# Editing a minibinder against a DUF1805 domain-containing protein

The target is a DUF1805 domain-containing protein.

Target sequence: MVVYVSLSIIVVKLIKQEGKKFFGIKVDLGNAPLLIIKGESGYVMCGYLNINVAEKLGDIAAMVRGVKTIDEILDKEIYAVTSKAKELGIREGMKVHEILKLL

Starting binder: GEDELVEEILEAIEKDKESRKEGLEILADKVEEIEDEEEADEAIVLYALRMLQALLKSDKSDEEKRRIILEILNFFQDVMREVERRRSQ

Predicted structure:
Amino acid sequence: MVVYVSLSIIVVKLIKQEGKKFFGIKVDLGNAPLLIIKGESGYVMCGYLNINVAEKLGDIAAMVRGVKTIDEILDKEIYAVTSKAKELGIREGMKVHEILKLL
Amino acid sequence: GEDELVEEILEAIEKDKESRKEGLEILADKVEEIEDEEEADEAIVLYALRMLQALLKSDKSDEEKRRIILEILNFFQDVMREVERRRSQ
Repeated sequence: MVVYVSLSIIVVKLIKQEGKKFFGIKVDLGNAPLLIIKGESGYVMCGYLNINVAEKLGDIAAMVRGVKTIDEILDKEIYAVTSKAKELGIREGMKVHEILKLL
Repeated sequence: GEDELVEEILEAIEKDKESRKEGLEILADKVEEIEDEEEADEAIVLYALRMLQALLKSDKSDEEKRRIILEILNFFQDVMREVERRRSQ
């Protein structure tokens, strides 16, 4: 019998685009990884985000799915957004790299 | 050490706005001392990594950890903004 305790795997990187800096993170939480790209004002998240909670909190937030790495987020289509994100022009169907400057 | 500093600032982030501001000033001071911009960026990433590690080792729930992760990332955005502000003076 092999008992393997996987310590939380954390990846942090700084993404630089058009003169702005964004934190990209990947962390293991529970059953699936949490992946985030966080700018000054808003974020894109894969996994764990309930869009209704983000809406209640007044977050500028967008959701993607089906990614395993931080860099994969950039080419994914947004499938859910908060109303605050909509106010900035962020829409479902857009790719993350197209709206990164708005975060 | 650096681990103790990070843990104290993490507690400050969760405590109140004044404590958070004090932690922000401490890290901005340390990062500003680094003249090379790439080296300063690497230091910021390392501080963020260590703070996230401290959070994940805690006995907080996964839902609470998710919320605090965003607070940590926002805090480091504020650190970078403050350093940029100081350097443009």

All structures and changes in binding here come from computation, not experiment.

## Round 1

What does Q77R, on binder helix 4, do to the starting design, our first reference?

Prediction: It scores below the reference. Q77 hydrogen-bonds to the target backbone at K21 and K38 and rests against F23, G39 and E40. Arginine retains only E40, gaining a salt bridge that apparently cannot replace glutamine's fit.

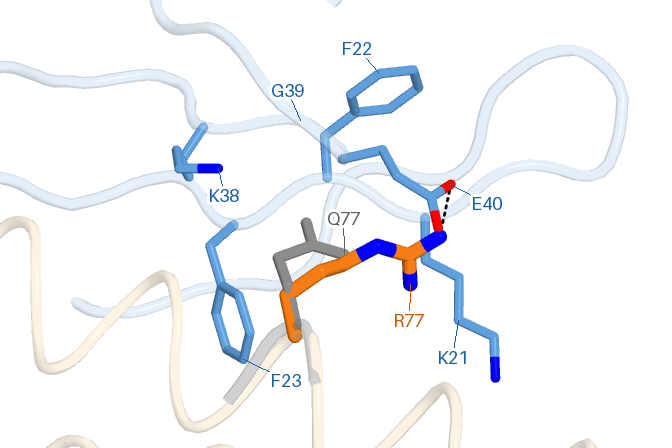
Q77R near target K21, F23, K38 and E40, with the old side chain gray, the new orange and target residues blue. Only one of the repeated predictions is pictured each time, with dashes for its possible hydrogen bonds; some don't hold up in repeat predictions, and the text doesn't count them.

## Round 2

Does R87K, late in helix 4, matter?

Prediction: Predicted affinity is essentially unchanged. Neither positive side chain keeps contact with the target, and R87 stays.

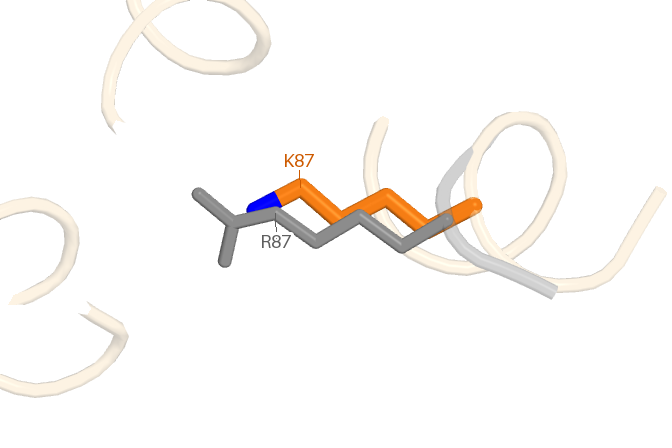
The binder's R87K site.

## Round 3

How does L70E on helix 4 fare?

Prediction: The calculation strongly disfavors it. Leucine nestles against target I36, Y43 and M45, while glutamate only grazes the last two. This hydrophobic patch probably offers a charge little compensation for shedding water.

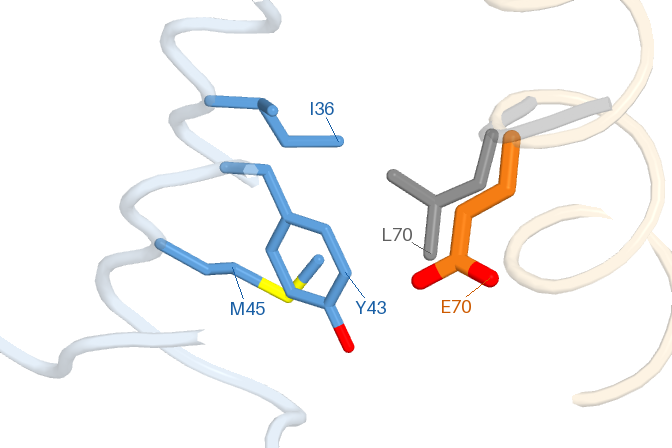
L70E beside target I36, Y43 and M45.

## Round 4

What about an uncharged residue there, L70N?

Prediction: It too scores far below the reference. Asparagine merely brushes target K38 and Y43, and the binder shifts position. Losing leucine's hydrophobic bulk thus seems costly with or without a charge.

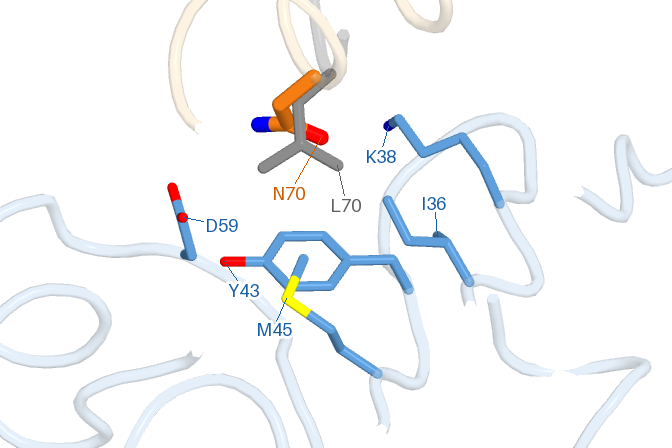
L70N with target I36, K38, Y43 and M45.

## Round 5

What follows from L52M on helix 3?

Prediction: It scores about level with the reference. Methionine keeps leucine's contact with target I10 and also reaches I25, while binder K65 leaves target L29. Either hydrophobic residue seems adequate, and L52 stays.

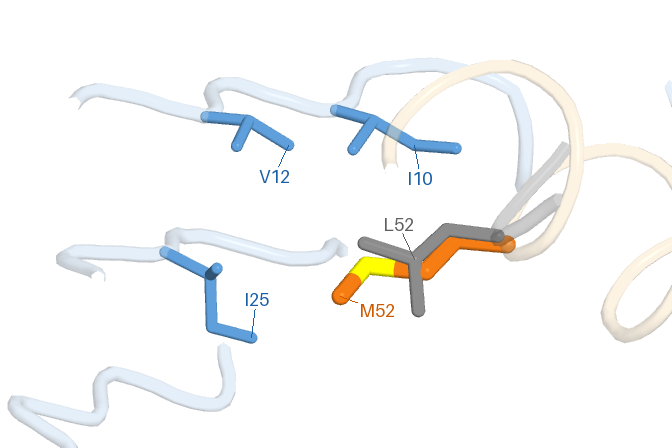
L52M near target I10, V12 and I25.

## Round 6

Where does D41Y on helix 3 land?

Prediction: It underperforms in silico. Aspartate touches target L14 and forms salt bridges with K16 and K21. Tyrosine keeps L14 and hydrogen-bonds to K21, but lacks the charge those lysines appear to prefer, even though binder E84 now pairs with K21.

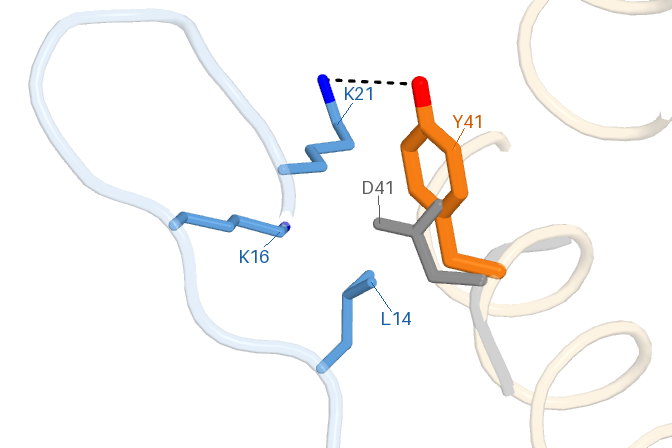
D41Y beside target L14, K16 and K21.

## Round 7

What happens with L49Y+I69F, placing aromatics on helices 3 and 4?

Prediction: Predicted affinity decreases. Tyrosine meets target I10 and V12, as leucine does. Phenylalanine firms up isoleucine's faint contacts with target I25, L34 and I36, but binder L52, K65 and L70 each lose a contact. Crowding is plausible, though neither edit can be singled out.

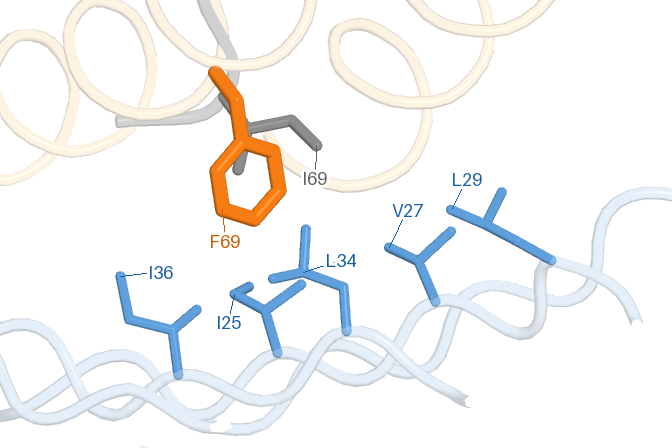
I69F among target I25, L34 and I36.

## Round 8

Does Q53E on helix 3 change anything?

Prediction: The calculation shows no clear preference. Glutamine lies against target I10, whereas glutamate only skims L7 and I10. New contacts elsewhere, including a salt bridge from binder E37 to target K21, may compensate. Q53 stays.

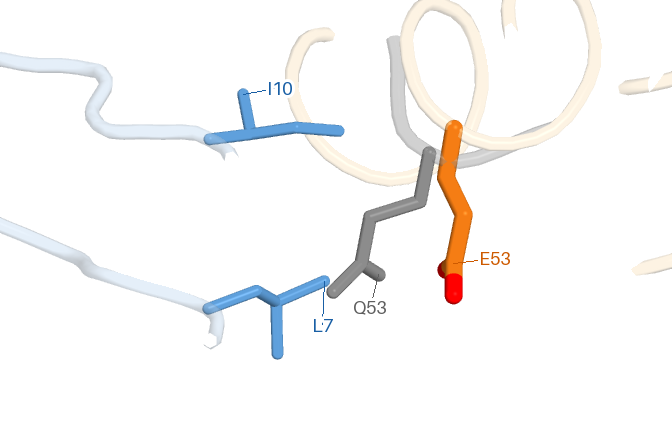
Q53E near target L7 and I10.

## Round 9

How does L49V on helix 3 compare?

Prediction: It scores above the reference and replaces it. Valine preserves leucine's contacts with target I10 and V12 and adds V5 and L7, while binder E42 and V45 reach target V3. A closer hydrophobic fit is possible, but the added contacts do not persist in later models.

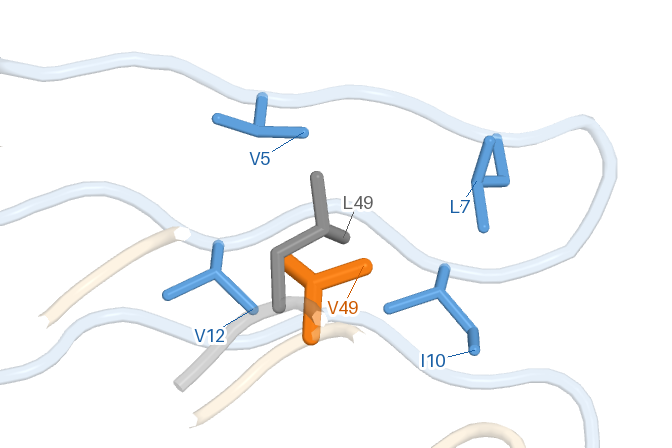
L49V with target V5, L7, I10 and V12.

## Round 10

What does D62L+F76M on helix 4 bring?

Prediction: Predicted affinity increases, and both edits join the reference. Aspartate touches target L29, while leucine reaches Y48 too, plausibly suiting these largely nonpolar neighbors. Methionine takes over phenylalanine's contact with target F23. Either edit, or both, could be responsible.

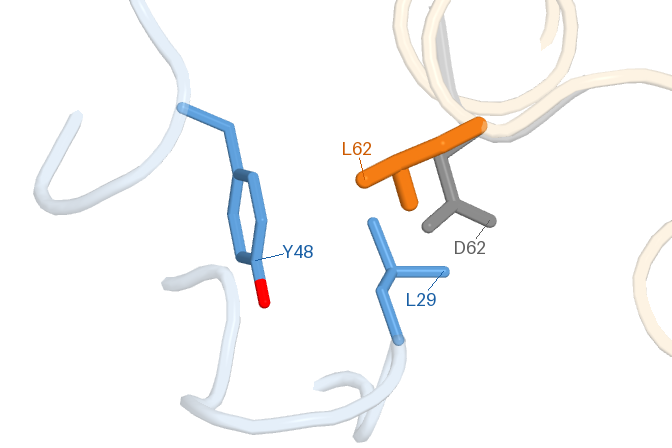
D62L beside target L29 and Y48.

## Round 11

What is the effect of A48L on helix 3?

Prediction: It outperforms the reference in silico and is kept. Alanine scarcely reaches target V12 and F23, whereas leucine settles against both, probably filling a hydrophobic gap. The gain comes despite binder L62 losing target Y48.

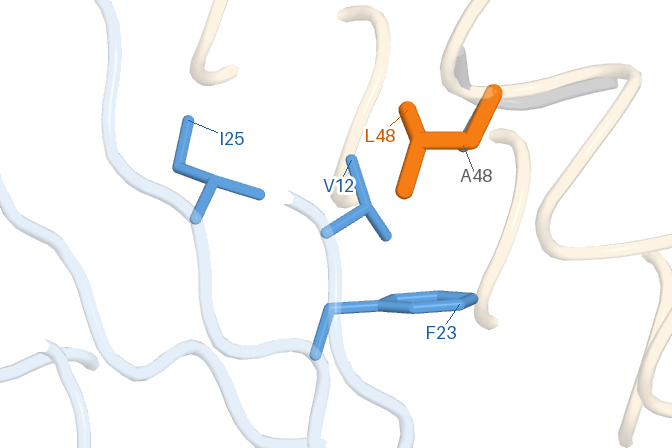
A48L near target V12, F23 and I25.

## Round 12

How does D41S+Q77R, spanning helices 3 and 4, turn out?

Prediction: Predicted affinity decreases sharply. Serine gives up aspartate's salt bridges to target K16 and K21. Arginine pairs with target E40 and keeps the backbone hydrogen bond to K21, but loses the one to K38. Both edits may contribute.

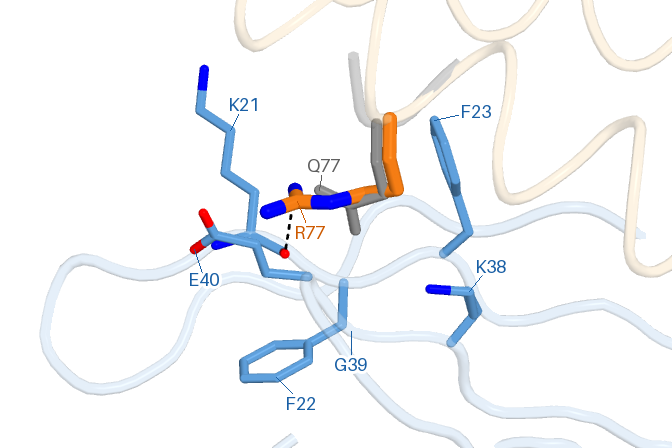
Q77R with target K21, F23, K38 and E40.

## Round 13

And S88A, near the binder's C-terminus?

Prediction: It performs much like the reference in silico. Neither serine nor alanine steadily engages the target, and S88 stays.

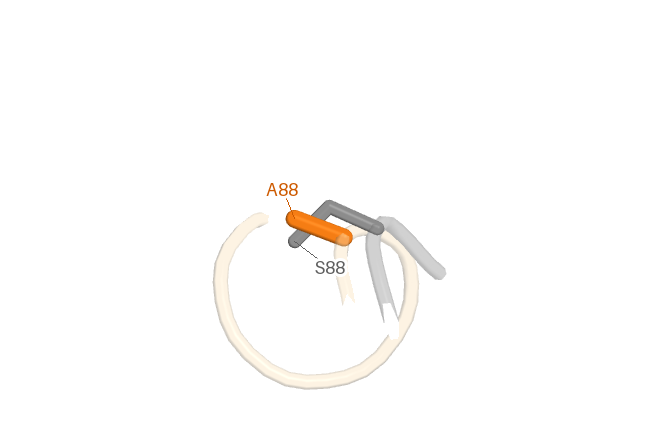
The binder's S88A site.

## Round 14

What does the calculation make of D41F on helix 3?

Prediction: It is heavily disfavored. Phenylalanine leans on target L14 and K21 but forms neither of aspartate's salt bridges, and a new one from binder E38 to target K16 does not rescue it. As with tyrosine and serine, the missing negative charge is the likely cost.

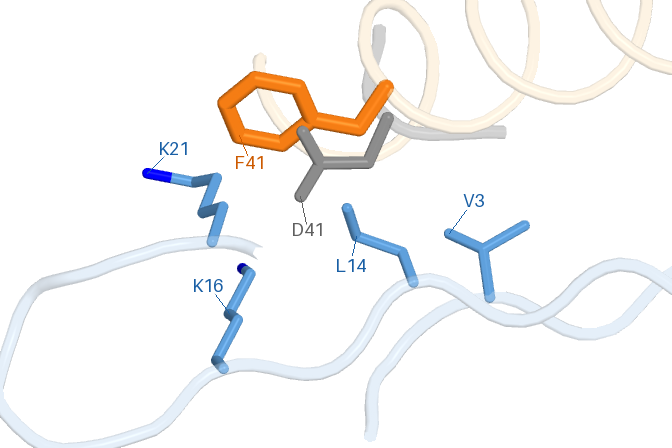
D41F near target L14, K16 and K21.

## Round 15

How does Q77R alone fare in the current reference?

Prediction: It again underperforms in silico. Arginine now preserves contact with target F23, G39 and E40 and the bond to K21. Glutamine's hydrogen bond to target K38 disappears in every Q77R variant, suggesting that this bond matters.

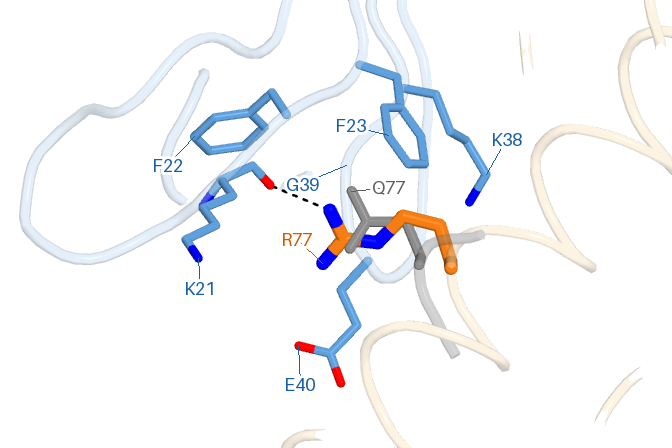
Q77R beside target K21, F23, K38, G39 and E40.

## Round 16

What comes of L46N on helix 3?

Prediction: The calculation favors it, making this the new reference. Neither leucine nor asparagine has a lasting target contact, so the contacts do not explain the gain.

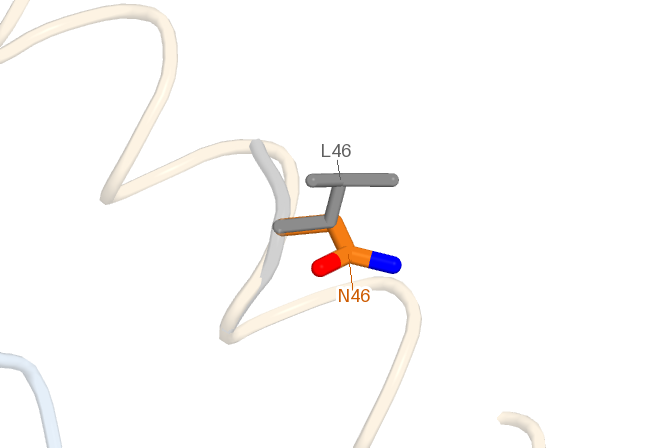
The binder's L46N site.

## Round 17

Where does L24A+V49K, on helices 2 and 3, stand?

Prediction: Predicted affinity holds roughly steady, and the reference remains. Binder position 24 has no stable target contact before or after. Lysine touches target V12 as valine does, perhaps through its hydrocarbon stem.

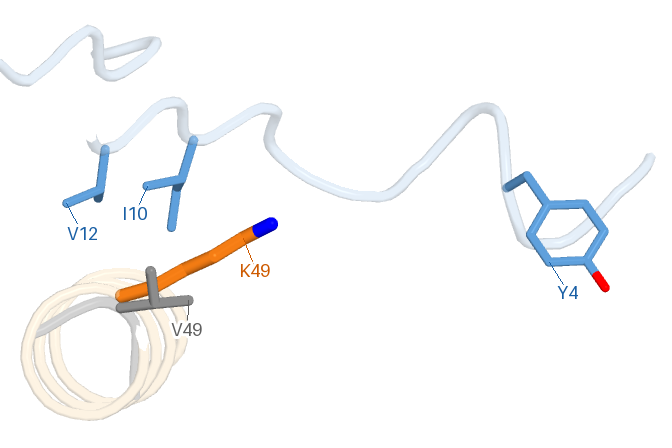
V49K near target Y4, I10 and V12.

## What this target wants

The best design carries L46N+A48L+L49V+D62L+F76M. It scores far above the start in silico, and its interface is predicted with confidence.

Final binder: GEDELVEEILEAIEKDKESRKEGLEILADKVEEIEDEEEADEAIVNYLVRMLQALLKSDKSLEEKRRIILEILNFMQDVMREVERRRSQ

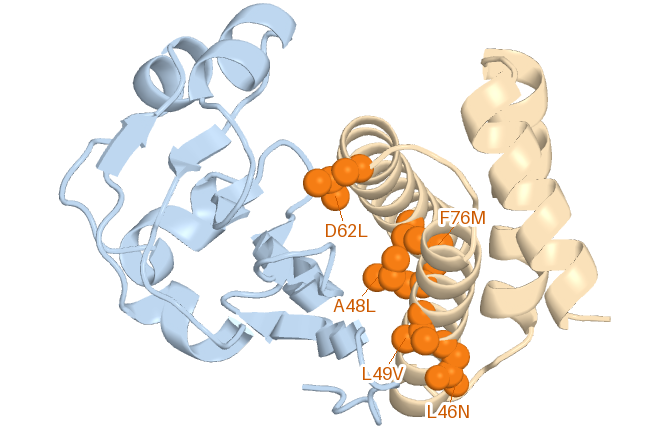
The final complex, with the target pale blue, the binder pale orange and side chains that differ from the start as orange spheres.

The predictions favor a hydrophobic face on binder helices 3 and 4, laid across the target's strands. Binder L70 meets target Y43 and M45, and binder L48 covers target V12 and F23. Binder L73 and M80 also surround F23, although no edit tests them. Position 52 accepts leucine or methionine, valine is preferred to leucine at 49, and L62 and M76 are favored as a pair.

Around this face, the predictions favor specific polar partners: a negative charge at binder position 41 for target K16 and K21, and glutamine at 77 for hydrogen bonds to the target backbone. They argue against polar residues at 70, uncharged replacements at 41, arginine at 77, and tyrosine at 49 combined with phenylalanine at 69.